User: What is the target, and how does the starting design sit on it?
Target sequence: MFSPAEGRLGLAEGIESAMSAYALTGIPTWATLGNERFGLVAIPESVSDLHLFVDHDSGGDPAAERGRDSYLREGRLIQVRRPNSRGTDWNDELQSWLRRKACR
Starting binder sequence: SDEILELYMKLYRLYKKFKDAIASPDSKAEDAEKLLDEFTRVLNEFVEKGLSPPSVKDDIVEIFKEDIEALKAQ

Computed backbone of the complex, before any changes:
Amino acid sequence: MFSPAEGRLGLAEGIESAMSAYALTGIPTWATLGNERFGLVAIPESVSDLHLFVDHDSGGDPAAERGRDSYLREGRLIQVRRPNSRGTDWNDELQSWLRRKACR
Amino acid sequence: SDEILELYMKLYRLYKKFKDAIASPDSKAEDAEKLLDEFTRVLNEFVEKGLSPPSVKDDIVEIFKEDIEALKAQ
């Protein structure tokens, strides 16, 4: 049976952002396939360390707030993760990281 | 790992092709159905590898089936 309940799970809006979050952090990450679905996708009760990978823009802040509110649970850590630069998404963050690695 | 990243890339490409097919009035439902079949197979691999729960997979697939039915109704 699938169990991200080894305690860590990420949540991102799109598949590309979920892929990028996984590539950067190693945390298995689900895609909601819509900003409005942040806070609505059911998170298993066994998830103790939830990472909300939101874009660093006006759409990401409301999604983060919905996620914090909806997924609040005793014993669960909820962390909001944003790309470093304002106006960017998680794929932008991955591409920036790859460019830095290429300069090695 | 490269295998998991390749799986994400494959799923993303299929997702984009499916959404493009659904958005185009000239698209055939048969083509969208083939894309959904491929997408579902890749998403099953996600579930097997712990990258998506079965319930989220089932929800997404059902939504996309509804999109195809809407395309057929045009």
């Amino acid at each position: 049976m699938f169990s991200p309940a080894e305690g860590r799970l990420g949540l991102a809006e799109g598949i590309e952002s979920a892929m990028s979050a996984y590539a950067l952090t190693g945390i298995p990450t689900w895609a909601t396939l819509g900003n409005e679905r942040f806070g609505l996708v059911a998170i298993p009760e066994s998830v103790s360390d939830l990472h909300l990978f939101v874009d660093h823009d006006s759409g990401g802040d409301p999604a983060a707030e919905r996620g914090r509110d909806s997924y609040l649970r005793e014993g669960r850590l909820i962390q909001v993760r944003r790309p470093n630069s304002r106006g960017t998404d998680w794929n932008d963050e991955l591409q920036s990281w790859l460019r830095r690695k290429a300069c090695r | 790992s490269d295998e998991i990243l390749e799986l994400y890339m494959k799923l993303y490409r299929l997702y984009k092709k499916f959404k493009d097919a659904i958005a185009s009035p000239d698209s055939k439902a048969e083509d969208a159905e083939k894309l959904l079949d491929e997408f579902t197979r890749v998403l099953n691999e996600f579930v097997e590898k712990g990258l998506s729960p079965p319930s989220v997979k089932d929800d997404i697939v059902e939504i996309f089936k509804e999109d195809i039915e809407a395309l057929k109704a045009q």

Reply: The target is a toprim domain-containing protein from Sphingomonadales, possibly just one domain of it, and the binder is a 74-residue helical minibinder. All structures and outcomes here are computed, and none is confirmed by experiment.

The binder's first helix lays I4, L5, Y8, M9, L11, Y12 and Y15 against the target, mostly on the helical stretch from I15 to A23. F39, in its second helix, also meets target I15. In the following loop, binder L51 and P53 rest on target P28 and F2. From the third helix, V56 contacts target W30, while I60 and F64 contact target L33.

User: What does Y8→F do?

Reply: It underperforms in silico. Binder Y8 packs against target A18, M19 and Y22 and hydrogen-bonds to the backbone of T29. Phenylalanine keeps the ring but lacks the hydroxyl, and the variant has no reliable pose, which suggests that this bond helps locate the helix.

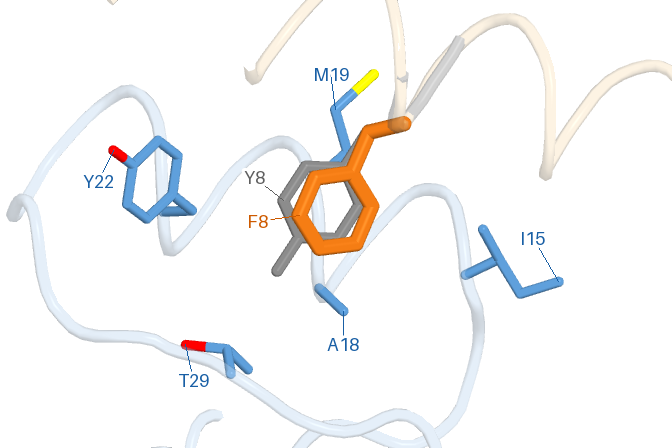
Y8→F overlaid on the earlier pose near target I15, A18, M19, Y22 and T29, with the old side chain gray, the new one orange and target residues blue. Here and below, any dashes link polar atoms that lie close in one sampled model; only those that persist from model to model count as bonds in the text.

User: And S52→V, in the loop?

Reply: This variant ranks lower. Binder S52 only grazes target F2 and W30, and with valine the complex cannot be placed with confidence. Branching next to the backbone may suit this loop poorly.

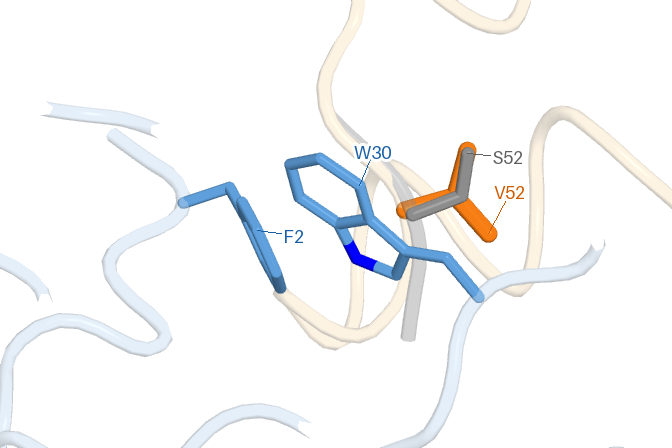
S52→V overlaid on the earlier pose, beside target F2 and W30.

User: How about L11→F?

Reply: It is predicted to be deleterious. Binder L11 packs against target I15, whereas the phenylalanine variant yields no dependable pose. A rigid ring may be too bulky here, so the starting design remains the best design so far.

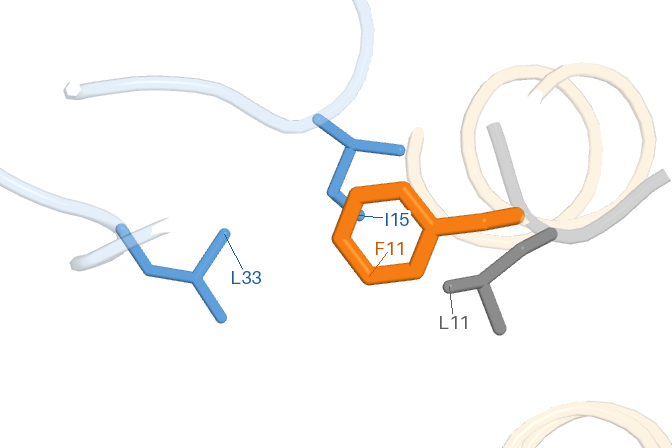
L11→F overlaid on the earlier pose, near target I15 and L33.

User: What happens with V56→L and I60→V together?

Reply: Predicted affinity rises, and both substitutions are kept. Binder position 56 shifts from target W30 to T32 and L33, while the smaller V60 still meets L33. Binder L5 also gains contact with target Y22. Lengthening one side chain and shortening its neighbour may improve the fit, but neither can be credited alone.

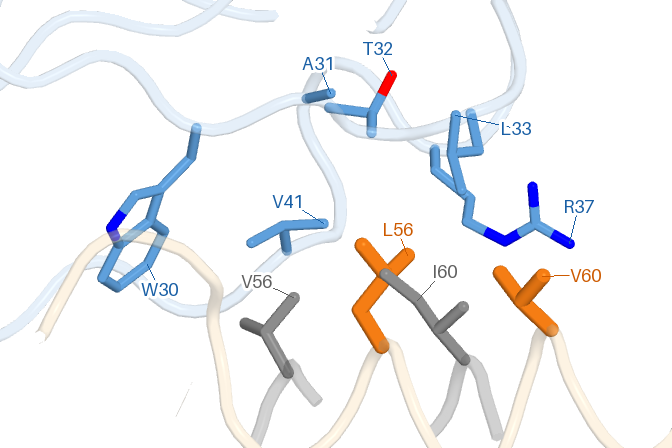
V56→L and I60→V with target W30, A31, T32, L33, R37 and V41.

User: What about D67→Q?

Reply: It is predicted to be neutral and is not kept. Neither side chain at this position in the binder's third helix touches the target consistently, so removing the charge seems to matter little.

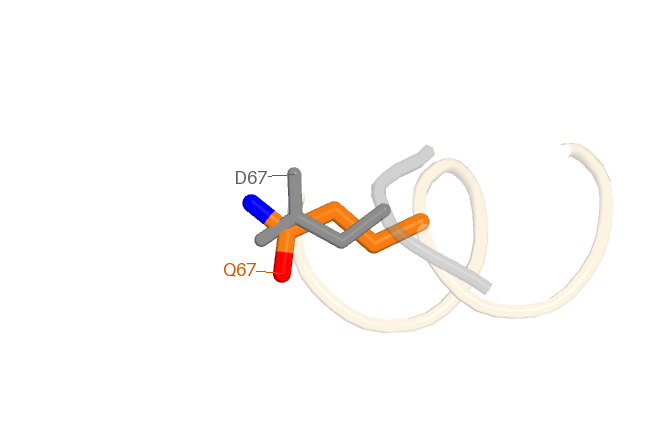
D67→Q, with no target residue near enough to show.

User: And I63→D, a turn earlier?

Reply: The variant outperforms in silico and becomes the best design so far. Binder I63 only brushes target R37, whereas aspartate forms a salt bridge with it. Pairing the arginine with an opposite charge probably explains the gain.

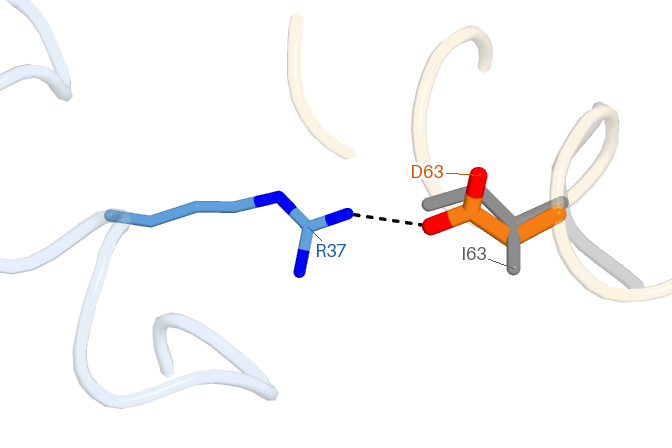
I63→D beside target R37.

User: What does E48→P do?

Reply: It ranks far worse. Neither residue makes steady contact with the target, so the contacts offer no explanation. The position lies in the binder's second helix, where proline, lacking a backbone amide hydrogen, may disrupt the fold leading into the loop.

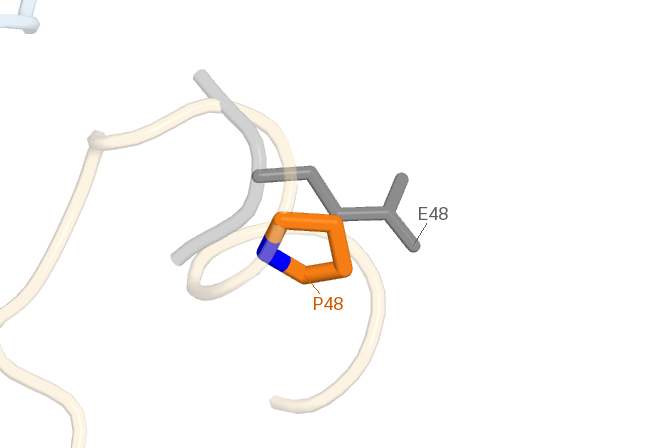
E48→P, with no target residue close enough to draw.

User: How does L51→E fare?

Reply: Predicted affinity falls sharply. Binder L51 packs against target F2 and P28, and the glutamate variant has no trustworthy pose. Placing a charge against this nonpolar patch is likely to be costly.

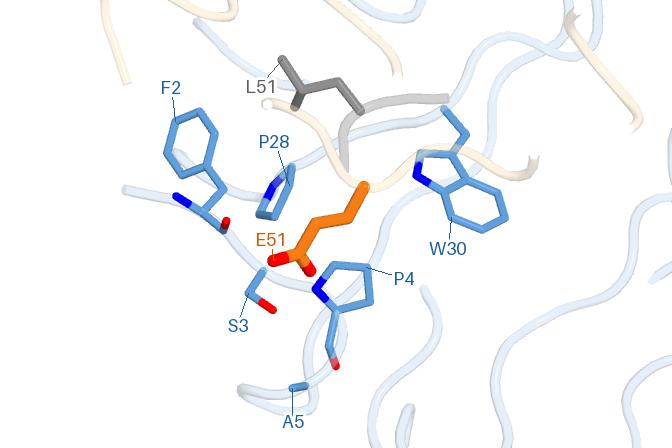
L51→E overlaid on the earlier pose, among target F2, S3, P4, A5, P28 and W30.

User: And L56→N?

Reply: This variant ranks much lower. Binder L56 rests on target T32 and L33, while asparagine sits against W30 and V41 instead. Binder L43 and S52 gain packing on target W30, as does binder Y15 on target L33, but binder G50 loses its backbone hydrogen bond to W30. A polar amide probably suits these largely hydrophobic surroundings poorly.

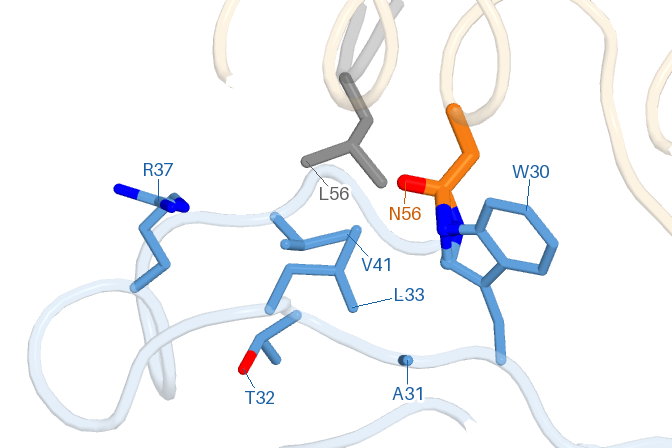
L56→N with target W30, A31, T32, L33, R37 and V41.

User: What about S52→M?

Reply: It is predicted to be beneficial and is carried forward. Like serine, binder M52 touches target W30 only lightly, though it also reaches A31, and binder L56 gains contact with target V41. The flexible, unbranched chain may fit where valine does not, helping the nearby residues settle.

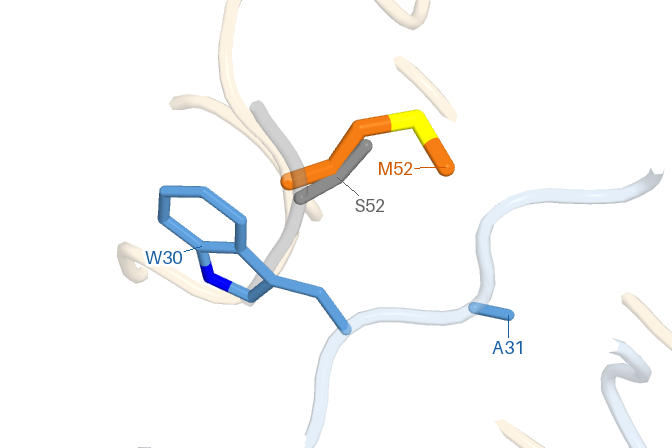
S52→M beside target W30 and A31.

User: What happens with L51→A?

Reply: It underperforms in silico by a wide margin. Binder L51 packs against target P28, but alanine meets F2 instead, as binder I4 and Y8 now do too. Taken with the glutamate result, this suggests that the position needs hydrophobic bulk.

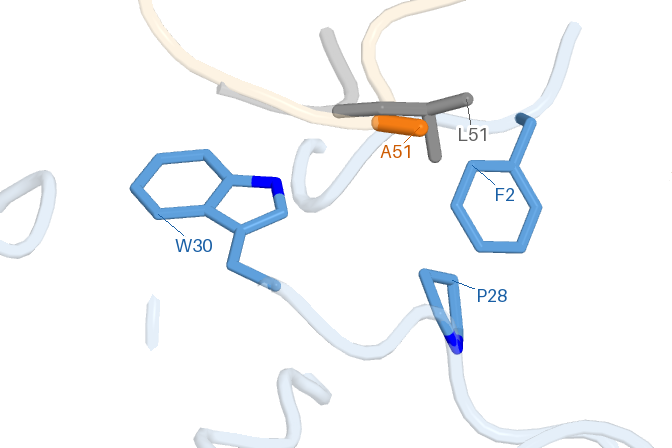
L51→A near target F2, P28 and W30.

User: And P53→S?

Reply: It ranks higher, giving a new best design so far. Both residues pack against target W30. Binder L56 gains W30 and loses R37 on the target, while binder M9 loses target M19. A less rigid loop may let L56 seat better, though the contacts do not establish the cause.

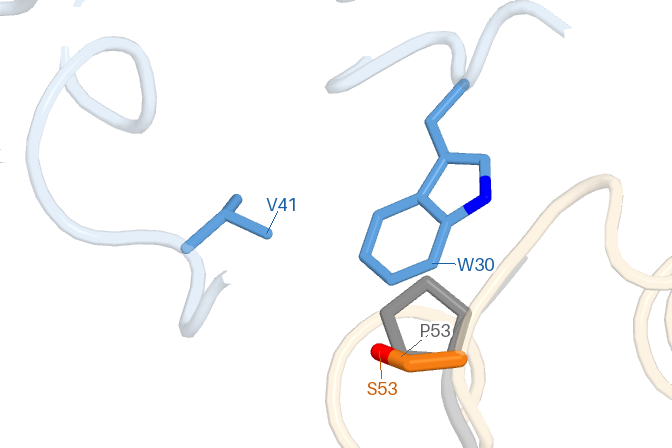
P53→S near target W30 and V41.

User: How does M52→L compare?

Reply: Predicted affinity falls. Either side chain makes only glancing contact with target W30 and A31, but binder D2, far along the chain, loses its hydrogen bond and packing with target Y22. Branching may again be the difficulty, although the local contacts do not show why.

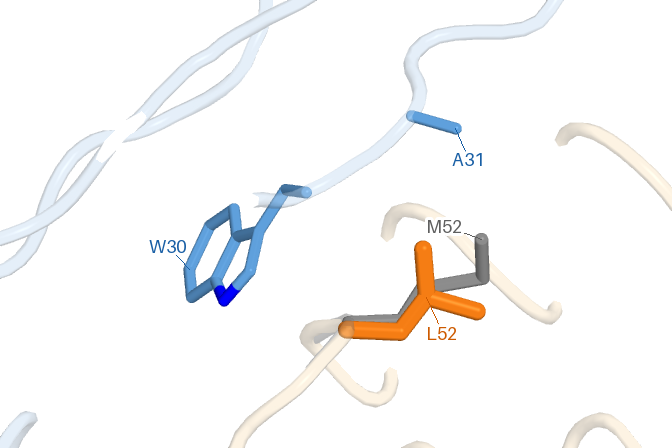
M52→L beside target W30 and A31.

User: What does Y15→H do?

Reply: It ranks about the same, and tyrosine stays. Binder Y15 contacts target I15 and L33, while the smaller histidine keeps only I15, and binder M9 regains target M19. The reach to L33 from this position appears dispensable.

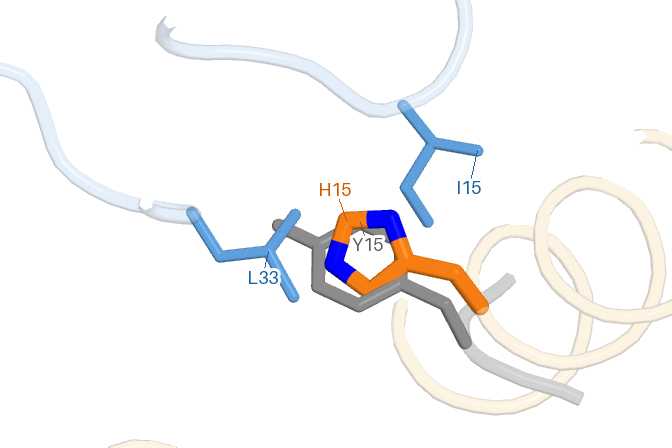
Y15→H with target I15 and L33.

User: And L56→F?

Reply: It is predicted to be strongly deleterious. Binder L56 fits against target W30, T32 and V41, and phenylalanine trades W30 for R37. Binder M9 regains target M19, and binder D63 is no longer close to the like-charged target E36, yet these changes do not rescue it. With asparagine also faring badly, the site seems to favor both leucine's shape and its nonpolar character.

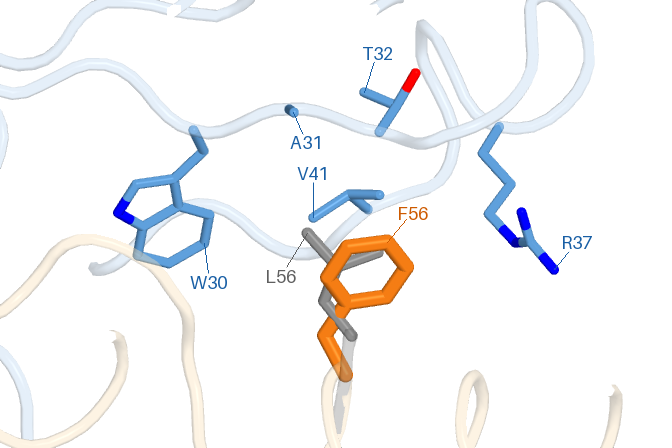
L56→F with target W30, A31, T32, R37 and V41.

User: What about V60→Q?

Reply: The variant ranks worse. Glutamine keeps valine's contact with target L33 and adds a hydrogen bond to R37. Binder M9 again meets target M19, and binder D63 moves away from target E36, but binder L56 swaps target W30 for R37. The new bond apparently does not repay that shift or the presence of a polar group beside L33.

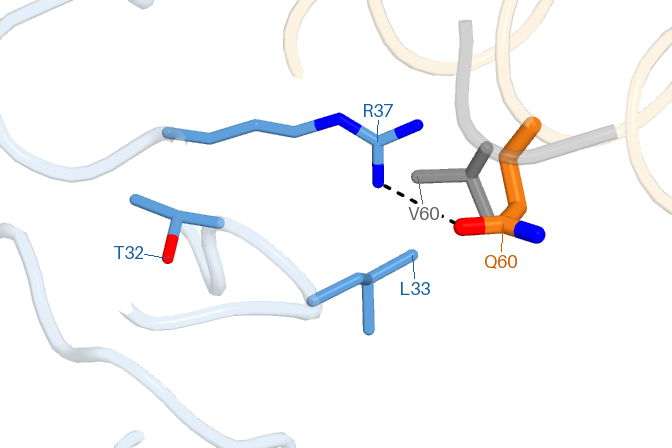
V60→Q near target T32, L33 and R37.

User: Which design is best overall?

Reply: It is the one carrying S52→M, P53→S, V56→L, I60→V and I63→D. It ranks far better than the starting design, and its interface is predicted with confidence.
Final sequence: SDEILELYMKLYRLYKKFKDAIASPDSKAEDAEKLLDEFTRVLNEFVEKGLMSPSLKDDVVEDFKEDIEALKAQ

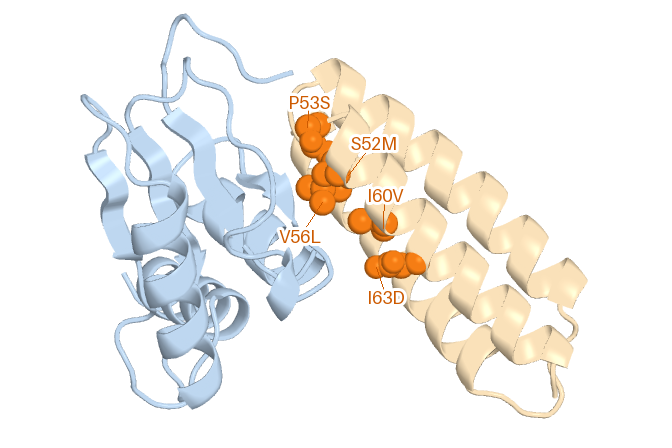
The whole final complex, with the target pale blue, the binder pale orange and the side chains that differ from the start as orange spheres.

User: What does this target want from a binder?

Reply: The predictions favor a mostly hydrophobic interface with a few well-placed polar contacts. On the binder's first helix, they favor tyrosine at 8, able to hydrogen-bond to the backbone of target T29, and leucine at 11 against target I15. Binder D2, I4 and L5 meet target Y22, and binder Y12 meets target I15 and E16, though these positions are untested. Binder position 15 accepts tyrosine or histidine.

In the binder's loop, the predictions favor leucine at 51 on target P28, flexible methionine at 52 and serine at 53, with G50 bonding through its backbone to target W30. On the third helix, they favor leucine at 56 among target W30, T32 and V41, compact valine at 60 on target L33, and aspartate at 63 paired with target R37, despite the nearby E36.

In the binder, they argue against phenylalanine at 8, 11 or 56, a charged or tiny residue at 51, branched side chains at 52, amides at 56 or 60, and proline at 48 in the second helix.